Substitutions in a minibinder against Pseudomonas dephospho-CoA kinase

The target is dephospho-CoA kinase from Pseudomonas.

Target sequence: MASEFPEIIGLIGPIRAGKSTVTKYLVERYGYTQASNSDVLRKVLADIGLDQTRDNLGTLGNSIFGIFGNDLIARYRVENLHRGRIVVDGIRYPEELVRYSEVPGFRLLGVDASAGNRFERSVRDSDQFKDKNLTRNKFDEMKYARSEAEVPQLLLKADRVIYNDGSVEQLQLEVDQAIQDWIA

Starting minibinder sequence: MSEEERILLLIKIAFLRNHPEGRKKAEEVFRKAGDEEKARAFSPEYEGEVSEEDIKEFLRIQAR

All structures and changes in binding described here are computational predictions, not experimental observations.

1. Phe58Leu ranks far worse than the starting design, which remains the parent. In the parent, Phe58 of binder helix 4 rests against target Ile48. With leucine there, the binder cannot be placed on the target with confidence, so there are no new contacts to compare. Leucine is still hydrophobic, which suggests that the size or shape of the ring matters.

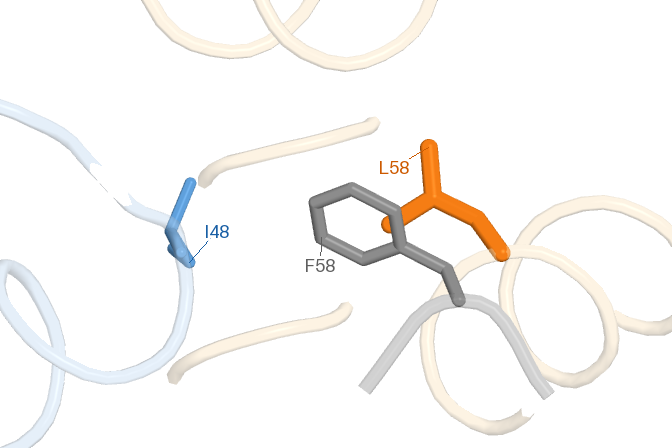
Phe58Leu beside target Ile48, with the old side chain in gray, the new one in orange and the target in blue. Each close-up shows one of several predicted models, with close polar atoms joined by dashes; some don't hold up in repeat predictions, and the text doesn't count them.

2. With Ile11Val and Leu59His, predicted affinity falls steeply. Binder Ile11, in helix 1, sits among target Val44, Ile64 and Leu72, while Leu59 in helix 4 only grazes target Asp47 and Ile48. The variant has no reliable binding geometry. Valine may underfill the hydrophobic patch, or histidine may unsettle helix 4, but the effects cannot be separated. Neither is kept.

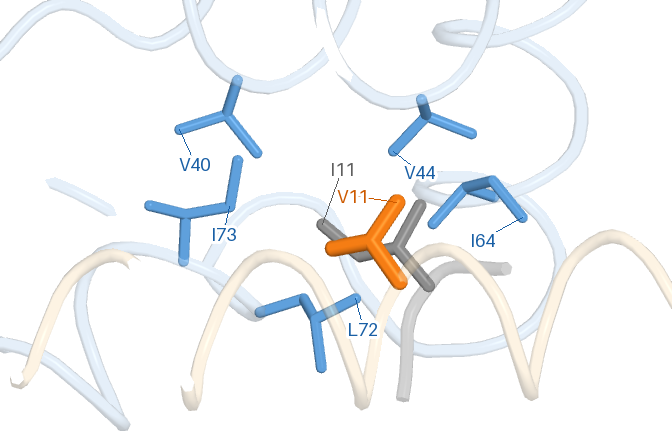
Ile11Val with target Val40, Val44, Ile64, Leu72 and Ile73.

3. Lys12Trp together with Leu16Met is predicted to be very harmful, and the parent stays. Its Lys12 lies against target Val44 and forms a salt bridge with Asp47, and its Leu16 meets target Ile48. Tryptophan cannot supply that positive charge and is much bulkier, a plausible reason why no dependable complex emerges, although methionine could contribute.

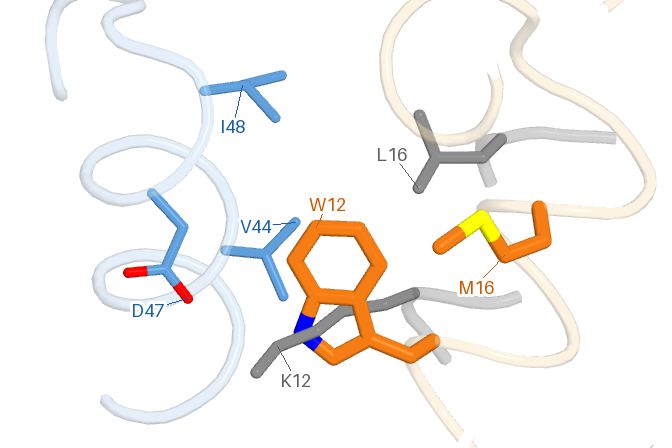
Lys12Trp and Leu16Met near target Val44, Asp47 and Ile48.

4. Gln62Arg leaves predicted affinity about where it was and is not adopted here. Binder Gln62, in helix 4, touches target Ile48 and hydrogen bonds to its backbone. Arginine keeps both interactions and adds hydrogen bonds to the target backbone at Ala46 and Asp47, while binder Lys25 gains contact with target Ile48. The cost of ordering and desolvating a long, charged side chain may offset these additions.

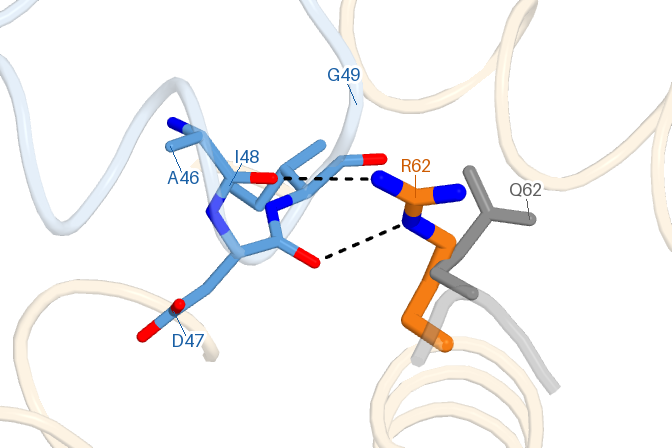
Gln62Arg alongside target Ala46, Asp47, Ile48 and Gly49.

5. The design carrying Lys12Arg, Ala14Phe and Lys25His underperforms badly in silico and is dropped. In the parent, Lys12 pairs with target Asp47, Ala14 touches target Phe68, and Lys25 of helix 2 lies over the target loop at Gly49 and Leu50. Arginine preserves the charge, so crowding by phenylalanine or the shorter reach of histidine are possible causes. The variant's placement is too uncertain to single out any of the three.

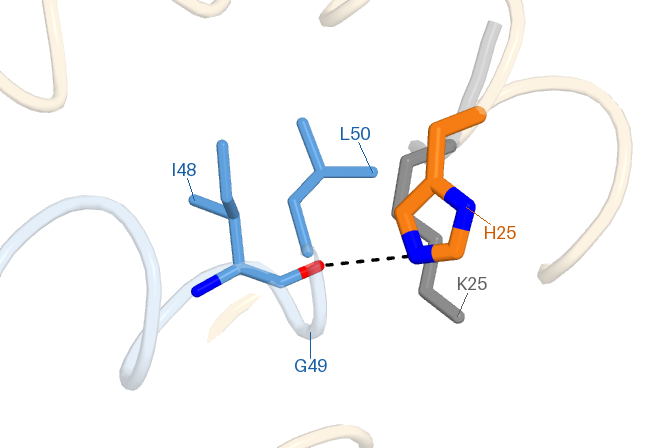
Lys25His next to target Ile48, Gly49 and Leu50.

6. Under Leu8Phe, Lys12Tyr and Asn18Leu, the modelled interface deteriorates severely, and the parent is retained. Along its helix 1, Leu8 contacts target Lys43, Lys12 pairs with target Asp47, and Asn18 just reaches target Ile67. No trustworthy bound arrangement is found for the variant. As in design 3, an aromatic ring replaces the salt-bridging lysine, which makes position 12 a suspect without isolating it.

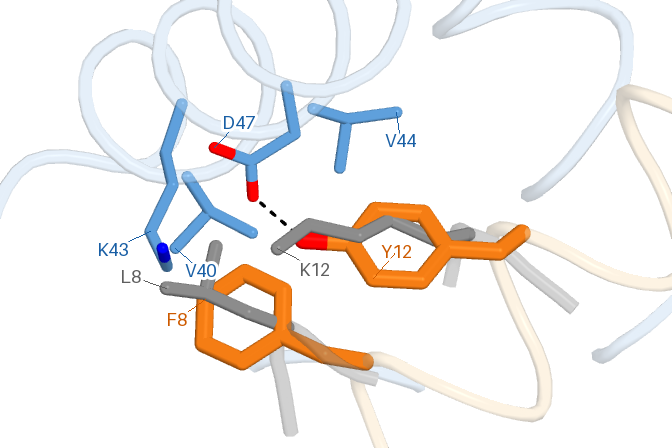
Lys12Tyr and Leu8Phe with target Val40, Lys43, Val44 and Asp47.

7. Leu10Thr, His19Ser and Glu21Ile together raise predicted affinity, and this design becomes the parent. Binder Thr10 settles against target Phe68, which leucine only brushed. Ile21, in binder helix 2, covers target Leu50 and Thr59, where glutamate hardly reached Leu50. In the binder loop, Ser19 gives up histidine's hydrogen bond to target Ser63 and most of its contact with Thr59 and Ser63. Replacing a charge with a hydrophobic group beside a leucine makes chemical sense, but the credit belongs to the set.

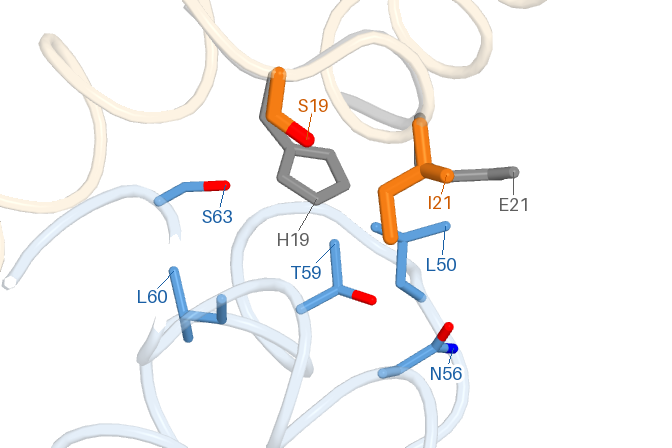
His19Ser and Glu21Ile facing target Leu50, Asn56, Thr59, Leu60 and Ser63.

8. Glu3Pro with Ala14His ranks about level with the parent, which stays. Binder Glu3 contacts target Tyr76, Arg77 and Asn80 and hydrogen bonds to the Arg77 backbone, whereas proline only skims Tyr76 and Asn80. Binder His14 keeps alanine's contact with target Phe68, adds Ile64 and Ile67, and hydrogen bonds to the Ser63 backbone. Nearby, binder Phe15 gains target Thr59 and binder Asn18 loses target Ile67. The gains and losses may cancel, or each may matter little.

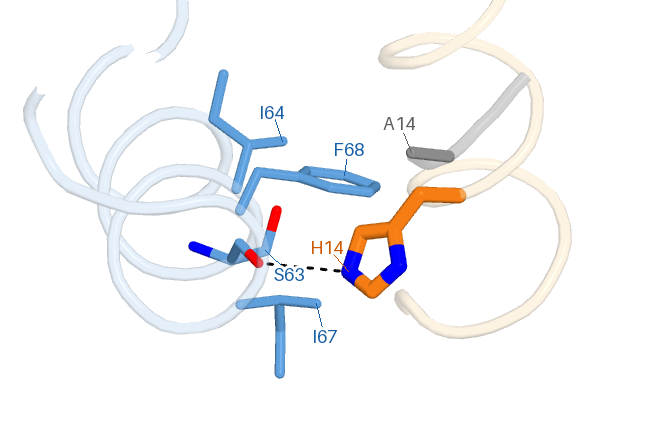
Ala14His among target Ser63, Ile64, Ile67 and Phe68.

9. Leu8Ser is predicted to be harmless but brings no gain, so it is not kept. In the current parent, Leu8 leans on target Val40 and Lys43. Serine makes only glancing contact with target Val44 and Asp47, and binder Ile11 loses touch with target Leu72. Since a small polar residue does about as well, the leucine's packing seems to contribute little.

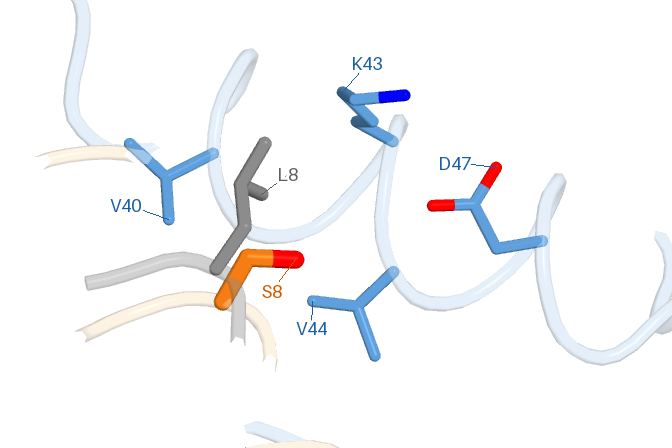
Leu8Ser opposite target Val40, Lys43, Val44 and Asp47.

10. Combining Leu8Glu, Phe15His and Gln62Asn makes predicted affinity fall, leaving the parent in place. Binder Glu8 contacts target Lys43 and Val44 but brings its negative charge close to Asp47. Binder His15 retains target Ile48 and Leu60 and loses Leu50, while Asn62 hydrogen bonds to the target backbone at Asp47 and Ile48 without glutamine's packing. Elsewhere, binder Lys12 approaches the like-charged target Lys43, binder Ile21 loses target Thr59, and binder Lys25 loses its hydrogen bond to the target Gly49 backbone. Repulsion and thinner hydrophobic coverage are both plausible causes.

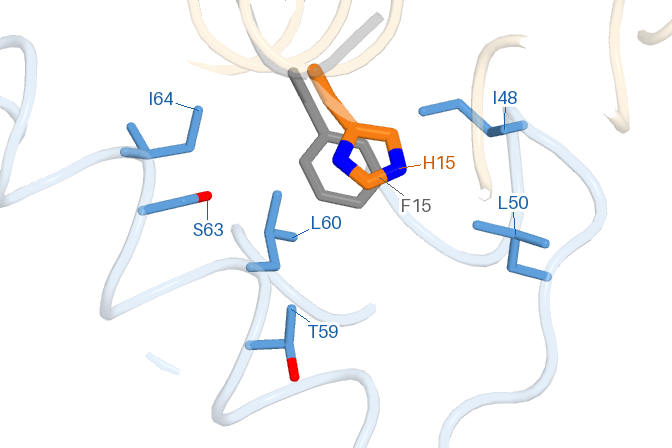
Phe15His with target Ile48, Leu50, Thr59, Leu60, Ser63 and Ile64.

11. Glu3Pro paired with Gln62Arg outperforms the parent in silico, and both are carried forward. Binder Arg62 again extends glutamine's backbone hydrogen bonding from target Ile48 to Ala46 and Asp47. Binder Pro3 keeps only target Asn80 from glutamate's contacts, though proline often suits the first turn of a helix and may steady it. Each substitution has appeared in a neutral design (4 and 8), so the benefit may depend on the pairing or the surrounding sequence. The contacts do not settle this.

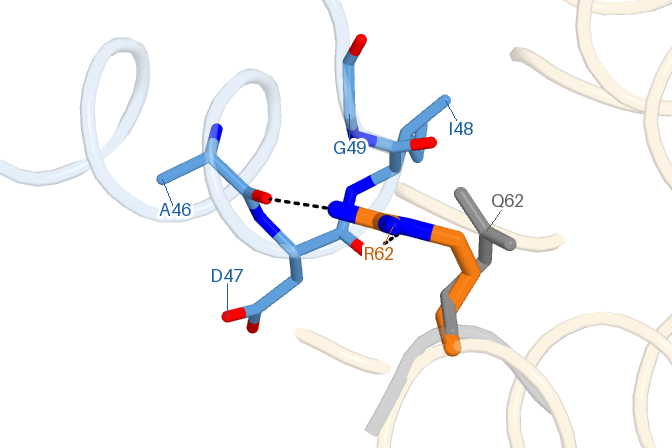
Gln62Arg beside the target stretch from Ala46 to Gly49.

12. Phe15Trp plus Phe58Ser ranks far worse and is discarded. Binder Trp15 keeps phenylalanine's contacts with target Ile48, Leu50 and Leu60, adds Leu45 and Ile64, and hydrogen bonds to Ser63. Binder Ser58, however, loses target Ile48 and finds no lasting replacement. Binder Ile21 also loses target Thr59, and binder Arg62 its hydrogen bond to target Ala46. Given design 1, removing the ring at position 58 is the likelier cause, though tryptophan's bulk may also displace its neighbours.

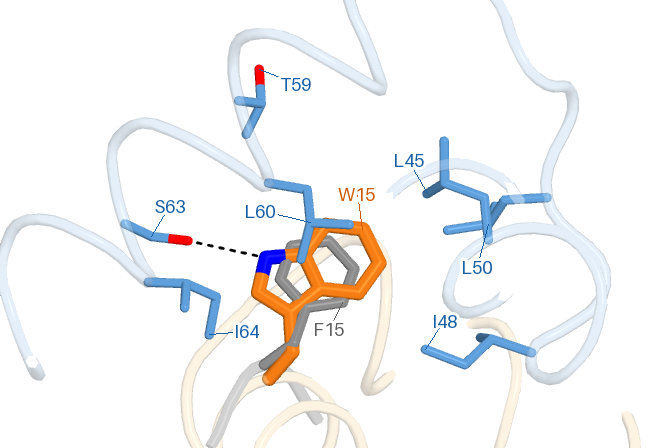
Phe15Trp amid target Leu45, Ile48, Leu50, Leu60, Ser63 and Ile64.

13. With Ile7Phe, the modelled interface improves, giving a new parent. Ile7 in binder helix 1 contacts target Ile73 and Tyr76, and phenylalanine holds both while reaching Leu72. Binder Phe15 also picks up target Thr59 and Ser63, while binder Pro3 leaves target Asn80. This gain can be assigned to one substitution, probably because the larger ring fills the hydrophobic surface beside the target tyrosine more fully.

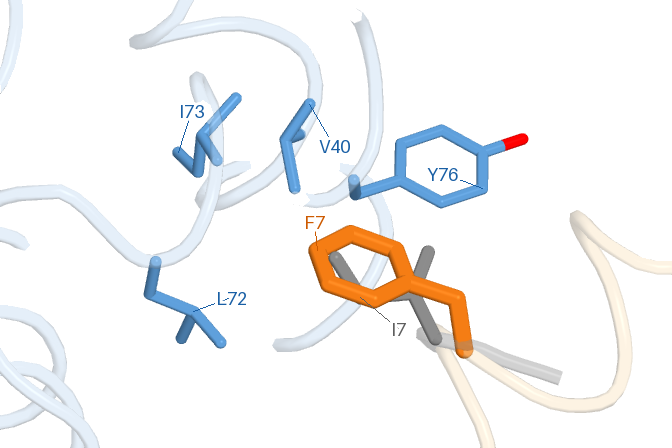
Ile7Phe near target Val40, Leu72, Ile73 and Tyr76.

14. Asn18Phe makes essentially no difference to predicted affinity, so asparagine stays. Binder Asn18 rests on target Ile67, whereas the larger phenylalanine scarcely meets it. A hydrophobic side chain presumably offers little unless it can lie snugly against its partner.

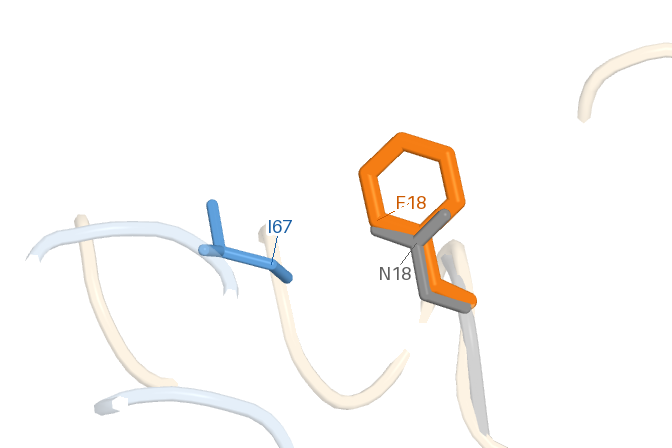
Asn18Phe next to target Ile67.

15. Leu59Gln is predicted to be strongly harmful and is rejected. Binder Leu59 has only marginal contact with target Asp47 and Ile48, and glutamine has no consistent contact at all. That small change does not explain so large a loss. Leucine may instead support the binder's fold or the position of helix 4, which would also fit design 2.

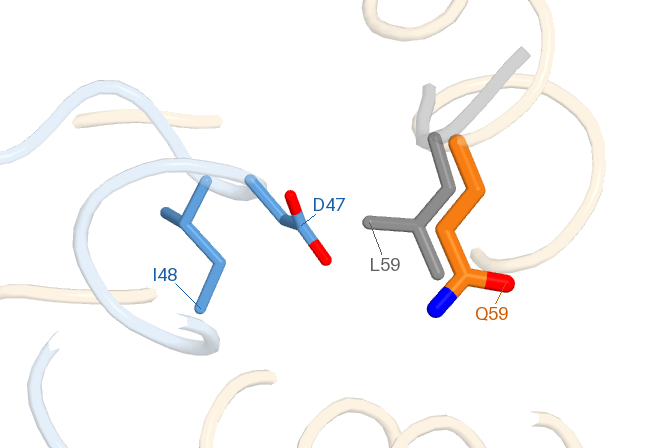
Leu59Gln with target Asp47 and Ile48.

The best design overall is design 13, which carries Glu3Pro, Ile7Phe, Leu10Thr, His19Ser, Glu21Ile and Gln62Arg. It ranks far better than the start, and its interface is predicted with confidence.

Final sequence: MSPEERFLLTIKIAFLRNSPIGRKKAEEVFRKAGDEEKARAFSPEYEGEVSEEDIKEFLRIRAR

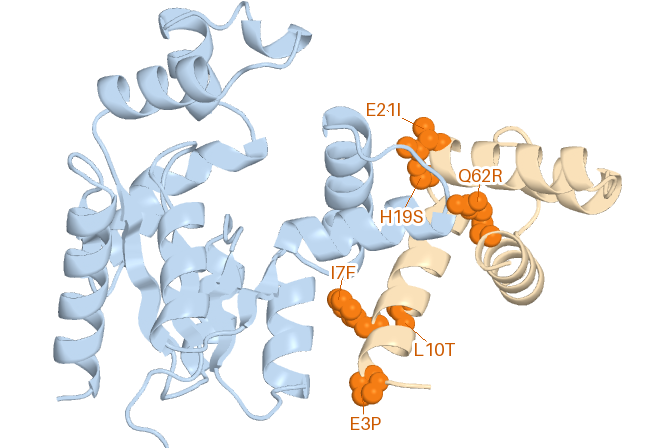
The final complex, with the target in pale blue, the binder in pale orange and side chains that differ from the start as orange spheres.

For this target, the predictions favor a largely hydrophobic face on binder helix 1. It has an aromatic ring at position 7 against target Leu72, Ile73 and Tyr76, isoleucine at 11 against target Val44, Ile64 and Leu72, and phenylalanine at 15 against target Ile48, Leu50 and Leu60. Binder Lys12 adds a salt bridge to target Asp47. Every design altering position 11, 12 or 15 ranks worse, although always alongside other substitutions.

Around target Ile48, the favored arrangement has binder Leu16 and Phe58 providing packing, with Arg62, helpful in combination with Pro3, hydrogen bonding to the target backbone. Binder Ile21 and Lys25 cover the target loop at Leu50, and binder Thr10 and Ala14 meet target Phe68. Binder positions 8 and 18 look more forgiving, accepting serine and phenylalanine respectively.

The predictions argue against shrinking binder Phe58 or making Leu59 polar and, less directly, against placing a negative charge near target Asp47. They also caution against judging a substitution by its contacts alone, since added hydrogen bonds can leave predicted affinity unchanged while replacing a residue that hardly meets the target can lower it sharply.